# A nanobody against a Nostoc RNase III domain

The starting design was a nanobody (VHH) set against a largely helical surface on the RNase III domain of Ribonuclease 3 1 from Nostoc sp. Every structure and outcome here came from computation, not experiment.

Starting design: EVQLVESGGGLVQPGGSLTLSCAASGFTVSDYNMAWYRQAPGKKRELVAFITDDDSTYYMDSVKGRFTISRDNAKNSVYLQMNSLRAEDTAVYYCAAWDNERVKESWGQGTLVTVSS

Target: MYKLLMFRDDKLLRRALTHRSYVNENPEEGEHNERLEFLGDAILNFLSGEYLYRSHPDRGEDELTRRRSALVDEKQLAKFAIEVGLDFKMRLGKGAIRDGGYQNPNLLSSTFEAVIGAYYLDNN

Computed backbone of the complex, before any changes:
Amino acid sequence: MYKLLMFRDDKLLRRALTHRSYVNENPEEGEHNERLEFLGDAILNFLSGEYLYRSHPDRGEDELTRRRSALVDEKQLAKFAIEVGLDFKMRLGKGAIRDGGYQNPNLLSSTFEAVIGAYYLDNN
Amino acid sequence: EVQLVESGGGLVQPGGSLTLSCAASGFTVSDYNMAWYRQAPGKKRELVAFITDDDSTYYMDSVKGRFTISRDNAKNSVYLQMNSLRAEDTAVYYCAAWDNERVKESWGQGTLVTVSS
């Protein structure tokens, strides 16, 4: 199991995996993952920026910005989500499932960002 | 104790069929997302198929139309019917269960499928 999925607070991981479509169909579930996604997006931009700054001290800002954008684009984040096994672990509503949600890059990338946000909170 | 036990693997010729079984104990299969994974020697584990707790199914592209995942609640078991088998289907096949409430994953020990002349 990837370290990114090893939580002290399992409820926080559960929230990170819970898409709005699931909450719409299960109103007692509580909060969906969109606020965690917002946090995770900020964390990924910071960490990728820090990594690129340190790893490429001889590169200009314009190249670093292009490389950061590629590291955090939707396609790349969806690949990371699949690598850590998020595809059938997303908690999706029946409509989203019928629309192919388990393999949808938008849902996969958003869930990955939410897990990053949740992981940050679980460790800080 | 949660346990998953796969069976039904074996040696089969190309074009043949096998049915894999996954018997579950310690939980009810209808309450979980259930999946079959496979891992060929030297390869990454890959998702083959899954069935959700509401009976929606999904298949990887290379097996779609050839494999069928199903659930038998009376036997607390999940099956993978594999038809038109090819050499590239040779792998150890694993059953997995995902508990959405506890966010926990359970795995069986695997069953070997060999497709060879």
């Amino acid at each position: 199991m990837y370290k990114l999925l090893m939580f002290r607070d399992d409820k926080l991981l559960r929230r990170a995996l819970t898409h709005r479509s699931y909450v719409n169909e299960n109103p007692e579930e509580g909060e969906h993952n969109e606020r965690l996604e917002f946090l995770g997006d900020a964390i990924l931009n910071f960490l990728s920026g820090e990594y690129l700054y340190r790893s490429h001290p001889d590169r200009g800002e314009d190249e670093l910005t292009r490389r950061r954008s590629a590291l955090v684009d939707e396609k790349q984040l969806a690949k990371f989500a699949i690598e850590v096994g998020l595809d059938f672990k997303m908690r999706l509503g029946k409509g989203a499932i019928r629309d192919g949600g388990y393999q949808n890059p938008n849902l996969l990338s958003s869930t990955f960002e939410a897990v990053i946000g949740a992981y940050y909170l679980d460790n800080n | 104790e949660v346990q998953l036990v796969e069976s039904g693997g074996g040696l089969v010729q190309p074009g043949g069929s096998l049915t894999l079984s996954c018997a579950a104990s310690g939980f009810t299969v209808s309450d979980y997302n259930m999946a079959w994974y496979r891992q060929a020697p030297g390869k990454k584990r890959e998702l083959v198929a899954f069935i959700t707790d509401d009976d929606s199914t999904y298949y990887m592209d290379s097996v779609k139309g050839r494999f069928t995942i199903s659930r038998d609640n009376a036997k607390n078991s999940v099956y993978l019917q594999m038809n038109s088998l090819r050499a590239e289907d040779t792998a150890v096949y694993y059953c997995a269960a995902w508990d959405n409430e506890r966010v926990k994953e359970s795995w069986g020990q695997g069953t070997l499928v060999t497709v060879s002349s």

Numbering runs sequentially along each chain, not by an antibody scheme. Binder residues A35, Y37, F50 and W98 surrounded target F88, while CDR2 reached target K94 and Y102. In CDR3, E101 formed salt bridges with target R14 and R91, and E105 formed one with target K89. This was the first working design; each variant was built from the working design and compared with it.

## CDR3 and the target's basic side chains

The first variant, S to I at position 56, N to Q at position 100 and E to W at position 105, was predicted to be very damaging. N100 had hydrogen-bonded through its backbone to target R91, and tryptophan could not replace the charge that E105 offered target K89. No reliable pose emerged to show new contacts.

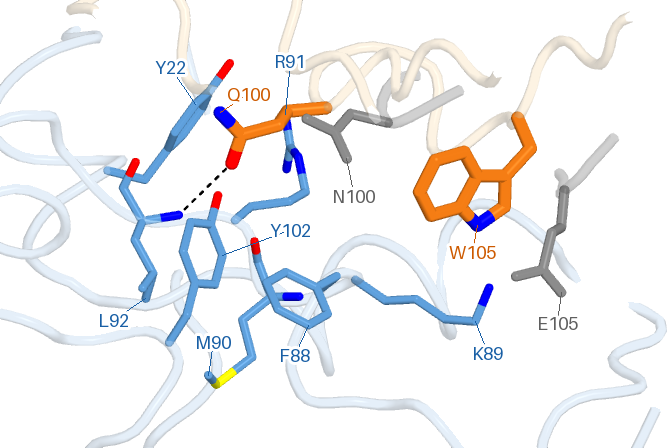
N to Q at position 100 and E to W at position 105 near target K89 and R91, with old side chains gray, new ones orange and target residues blue. Only one of the repeated predictions is pictured each time, with dashes for its possible hydrogen bonds; the text follows the consensus of the predictions, so the two can differ.

N to V at position 33, N to P at position 100 and V to G at position 103 were predicted to be tolerated, with no real gain, and were not kept. The hydrogen bonds from positions 33 and 100, most packing at 103 and the salt bridge to target R91 disappeared. Possibly in compensation, binder L47 met target D87, and E101 no longer lay near the like charge of target E29.

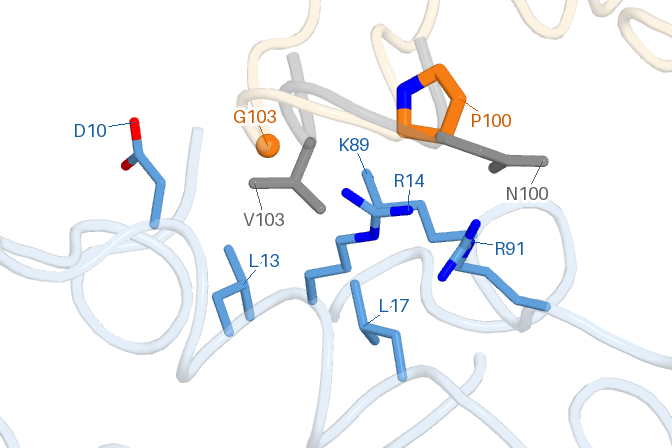
V to G at position 103 and N to P at position 100, with target L13, R14 and R91.

Combining F to V at position 50, Y to R at position 58 and E to W at position 101 scored far below the working design. The binder could not be placed confidently. Losing the ring that lay against target F88 and Y102 was one plausible cause.

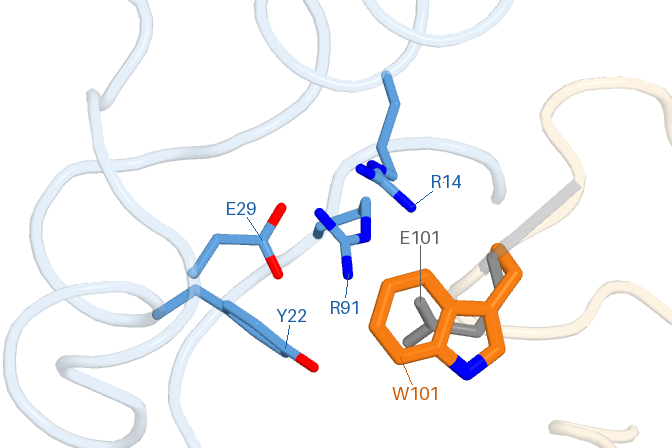
E to W at position 101, with target R14, E29 and R91.

S to I at position 56, E to Q at position 101 and V to E at position 103 were predicted to be harmful. I56 gained packing against target I97, and E103 took over the salt bridge to target R14. The bridge to target R91 was lost, however, and a carboxylate beside the target's nonpolar L13 may have been costly.

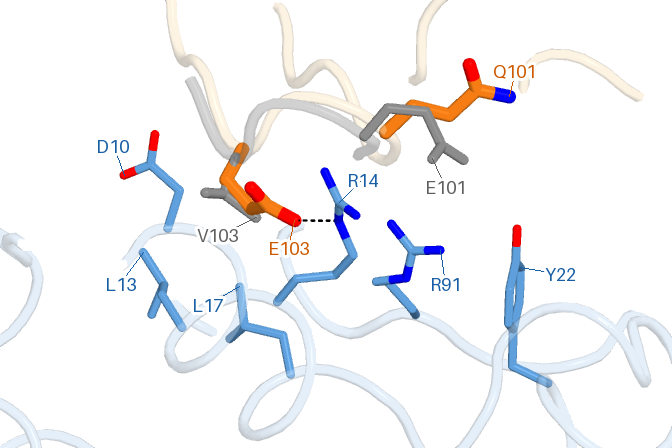
V to E at position 103 and E to Q at position 101, with target L13, R14 and R91.

E to M at position 101 with E to Y at position 105 was predicted to be severely damaging. These neutral side chains could not form the salt bridges to target R14, K89 and R91, and no dependable pose remained.

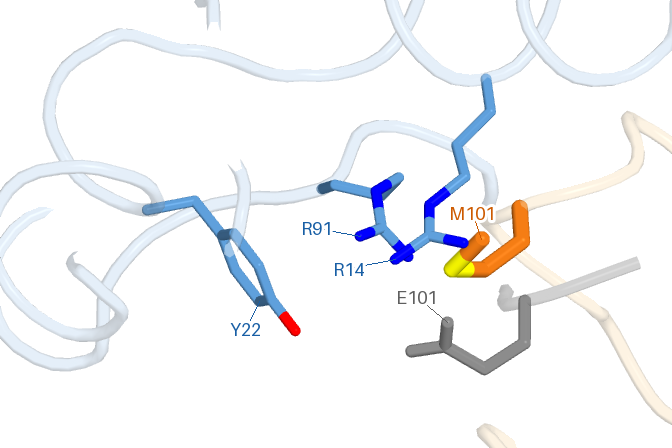
E to M at position 101, overlaid on the earlier pose near target R14 and R91.

The variant with T to I at position 52, E to R at position 101 and V to P at position 103 scored below the working design. Its placement was uncertain. Arginine may have been repelled by target R14 and R91, the former partners of E101, and proline may have distorted the loop.

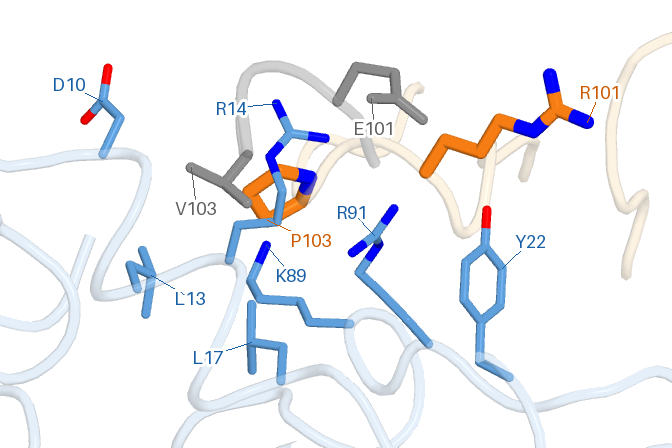
V to P at position 103 and E to R at position 101, with target L13, R14 and R91.

## The pocket around target F88

A to Y at position 35, D to W at position 54 and W to E at position 98 were predicted to be very harmful. No trustworthy pose was found. W98 had covered target L17, F88 and K89, a largely nonpolar contact that glutamate would probably serve poorly.

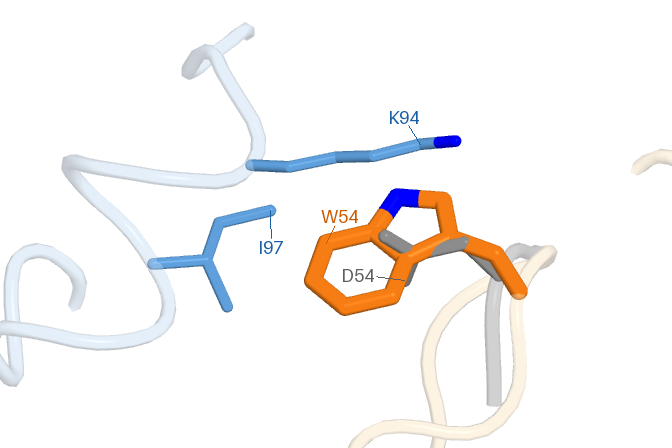
D to W at position 54, overlaid on the earlier pose near target K94 and I97.

N to W at position 33, S to I at position 56 and W to K at position 98 were predicted to be damaging. The binder shifted, with W33 against target I97 and Y102, and K98 hydrogen-bonded to the backbone of target F88 and M90. These gains apparently did not repay the loss of W98's broad packing and both E101 salt bridges.

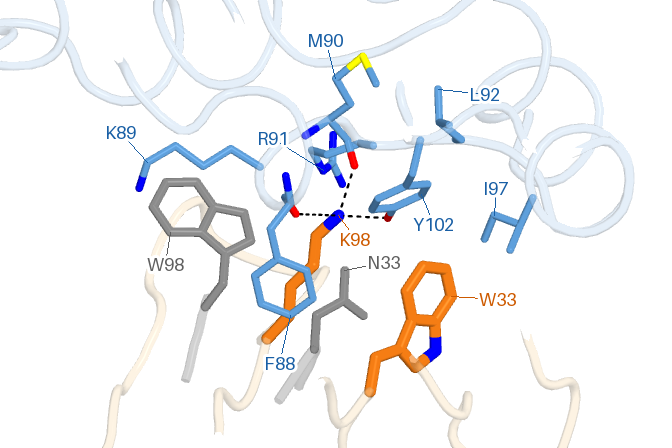
W to K at position 98 and N to W at position 33, with target F88, M90, I97 and Y102.

## The CDR2 and CDR3 flanks

Y to V at position 58 with E to V at position 101 was predicted to be advantageous and became the working design. Y58 had made no steady contact, whereas V58 rested on target Y102 and Q103. V101 hydrogen-bonded through its backbone to target R14, giving up two salt bridges but also the likely repulsion from target E29. Those bridges were evidently dispensable here.

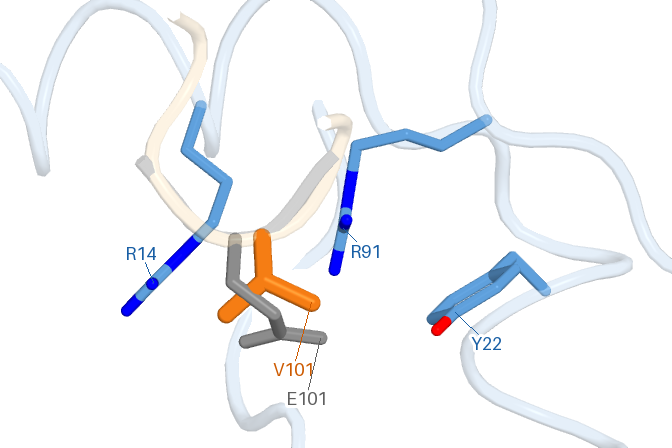
E to V at position 101, with target R14, Y22 and R91.

N to V at position 33, S to D at position 56 and V to G at position 103 scored above the working design and were carried forward. S56 had only grazed target I97; D56 packed against it and formed a salt bridge with target K94. Contacts at 33 and 103 thinned, but binder L47 reached target F88 and W98 reached target L13. The new charge pair plausibly helped, though it was not tested alone.

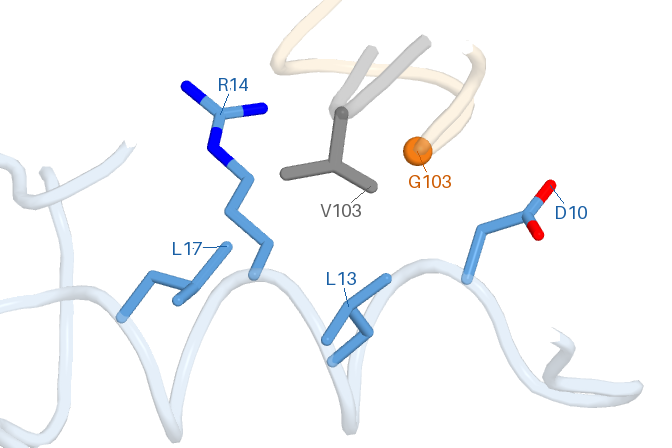
V to G at position 103, with target D10, L13 and R14.

V to T at position 58 with E to S at position 105 was predicted to be highly damaging. The pose became uncertain. Serine could not sustain the salt bridge to target K89, and threonine added polarity where valine had lain against target Y102.

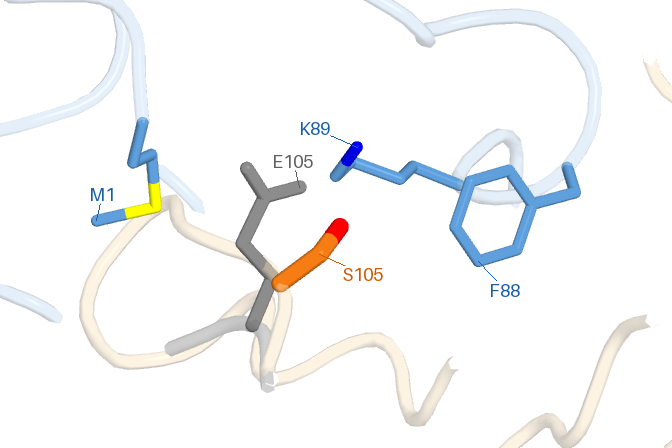
E to S at position 105, overlaid on the earlier pose near target M1 and K89.

## The aromatic center and its rim

F to V at position 50, Y to Q at position 59 and W to Q at position 98 scored far below the working design. In a shifted pose, position 50 lost target F88, and position 98 lost target L13, L17 and K89. Q98 made new hydrogen bonds, but these seemed a poor exchange for aromatic packing.

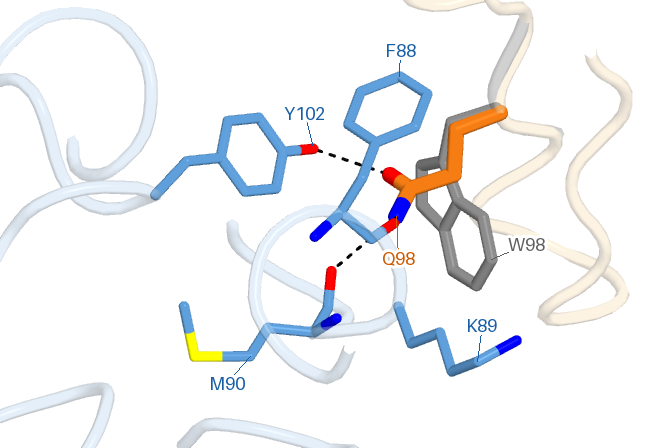
W to Q at position 98 near target F88, M90 and Y102, with the old binder overlaid on the new pose.

N to L at position 100 with V to A at position 101 was predicted to be harmful. L100 packed against target R14 and R91, which asparagine had only brushed, and position 101 stayed in marginal contact. The contacts did not explain the decline.

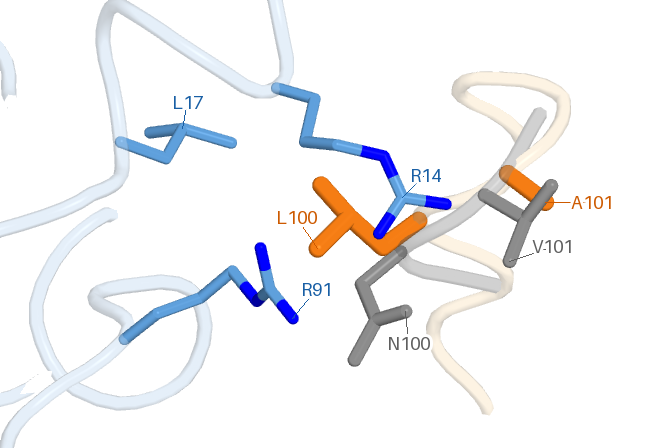
N to L at position 100 and V to A at position 101, with target R14 and R91.

A to Y at position 35, D to Q at position 56 and V to Y at position 101 were predicted to be harmless but no better, and were not kept. The binder shifted, Y35 hydrogen-bonding to the backbone of target F88 and Y101 to target R14. These gains may have been offset as binder Y37 and W98 left F88 and the salt bridge to target K94 disappeared.

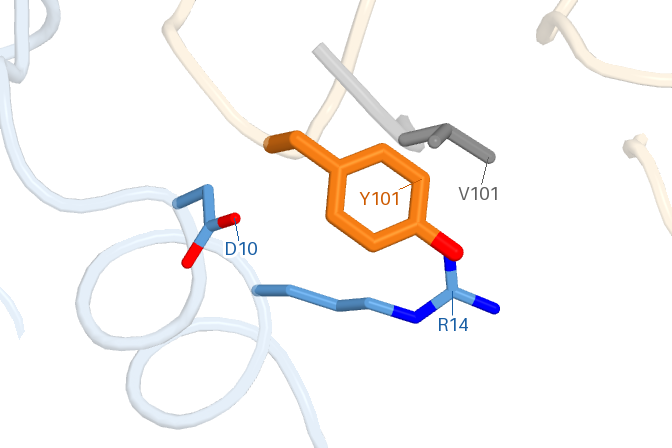
V to Y at position 101, with target D10 and R14.

Together, F to N at position 50, R to Q at position 102 and K to N at position 104 were predicted to be very damaging. No reliable pose resulted. Binder R102 and K104 had made little or no contact, so the likeliest cause was removing F50 from target F88 and Y102.

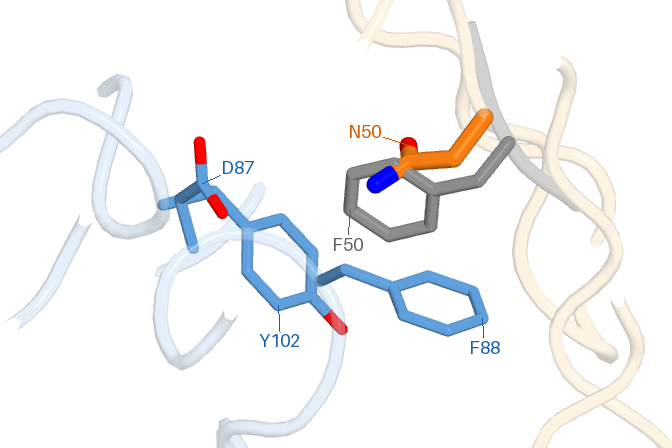
F to N at position 50, with target D87, F88 and Y102.

## The loops beside target K94 and R14

Y to W at position 32, D to G at position 54 and N to P at position 100 were predicted to be helpful and entered the working design. D54 had only skimmed target K94, whereas G54 hydrogen-bonded to it through the backbone, perhaps aided by glycine's flexibility. Binder T52 also regained its earlier packing against target Y102. W32 and P100 made little or no contact, so any contribution may have come through loop shape.

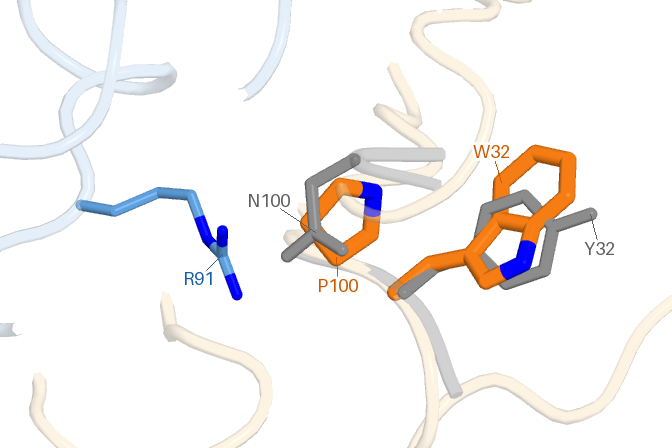
N to P at position 100 and Y to W at position 32, with target R91.

T to I at position 52 with V to R at position 101 scored below the working design. Position 52 loosened against target Y102, and D56 lost its packing against target I97. R101 kept the backbone hydrogen bond to target R14, although their like charges may have been unfavorable.

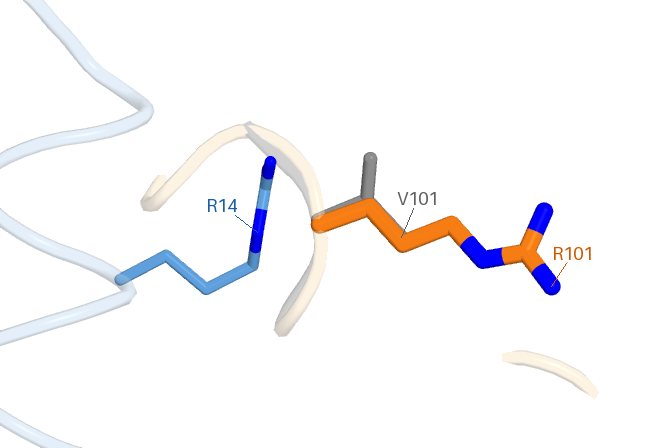
V to R at position 101, with target R14.

## The whole interface

The best design combined W32, V33, G54, D56, V58, P100, V101 and G103. It scored far above the starting design, and its interface was confidently predicted.

Best design: EVQLVESGGGLVQPGGSLTLSCAASGFTVSDWVMAWYRQAPGKKRELVAFITDGDDTVYMDSVKGRFTISRDNAKNSVYLQMNSLRAEDTAVYYCAAWDPVRGKESWGQGTLVTVSS

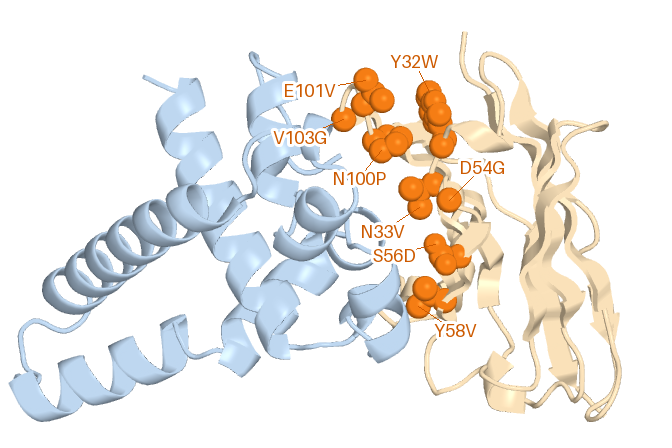
The final complex, with the target pale blue, the binder pale orange and side chains that differ from the start as orange spheres.

The predictions favored a nonpolar pocket for target F88, built from binder V33, A35, Y37, L47, F50 and W98, with T52 and V58 against target Y102. At the rim, they favored acidic side chains at binder positions 56 and 105, facing target K94 and K89. Glycine at 54 and valine at 101 supplied backbone hydrogen bonds to target K94 and R14, and position 103 needed no side chain.

Because substitutions always came in groups, each position's role remained an inference. Still, every variant that replaced binder F50, W98 or E105 scored lower, as did those with isoleucine at 56 or with I52 and R101 together. The predictions favored avoiding these changes, keeping large aromatic side chains at the center and pairing the target's two flanking lysines with acids.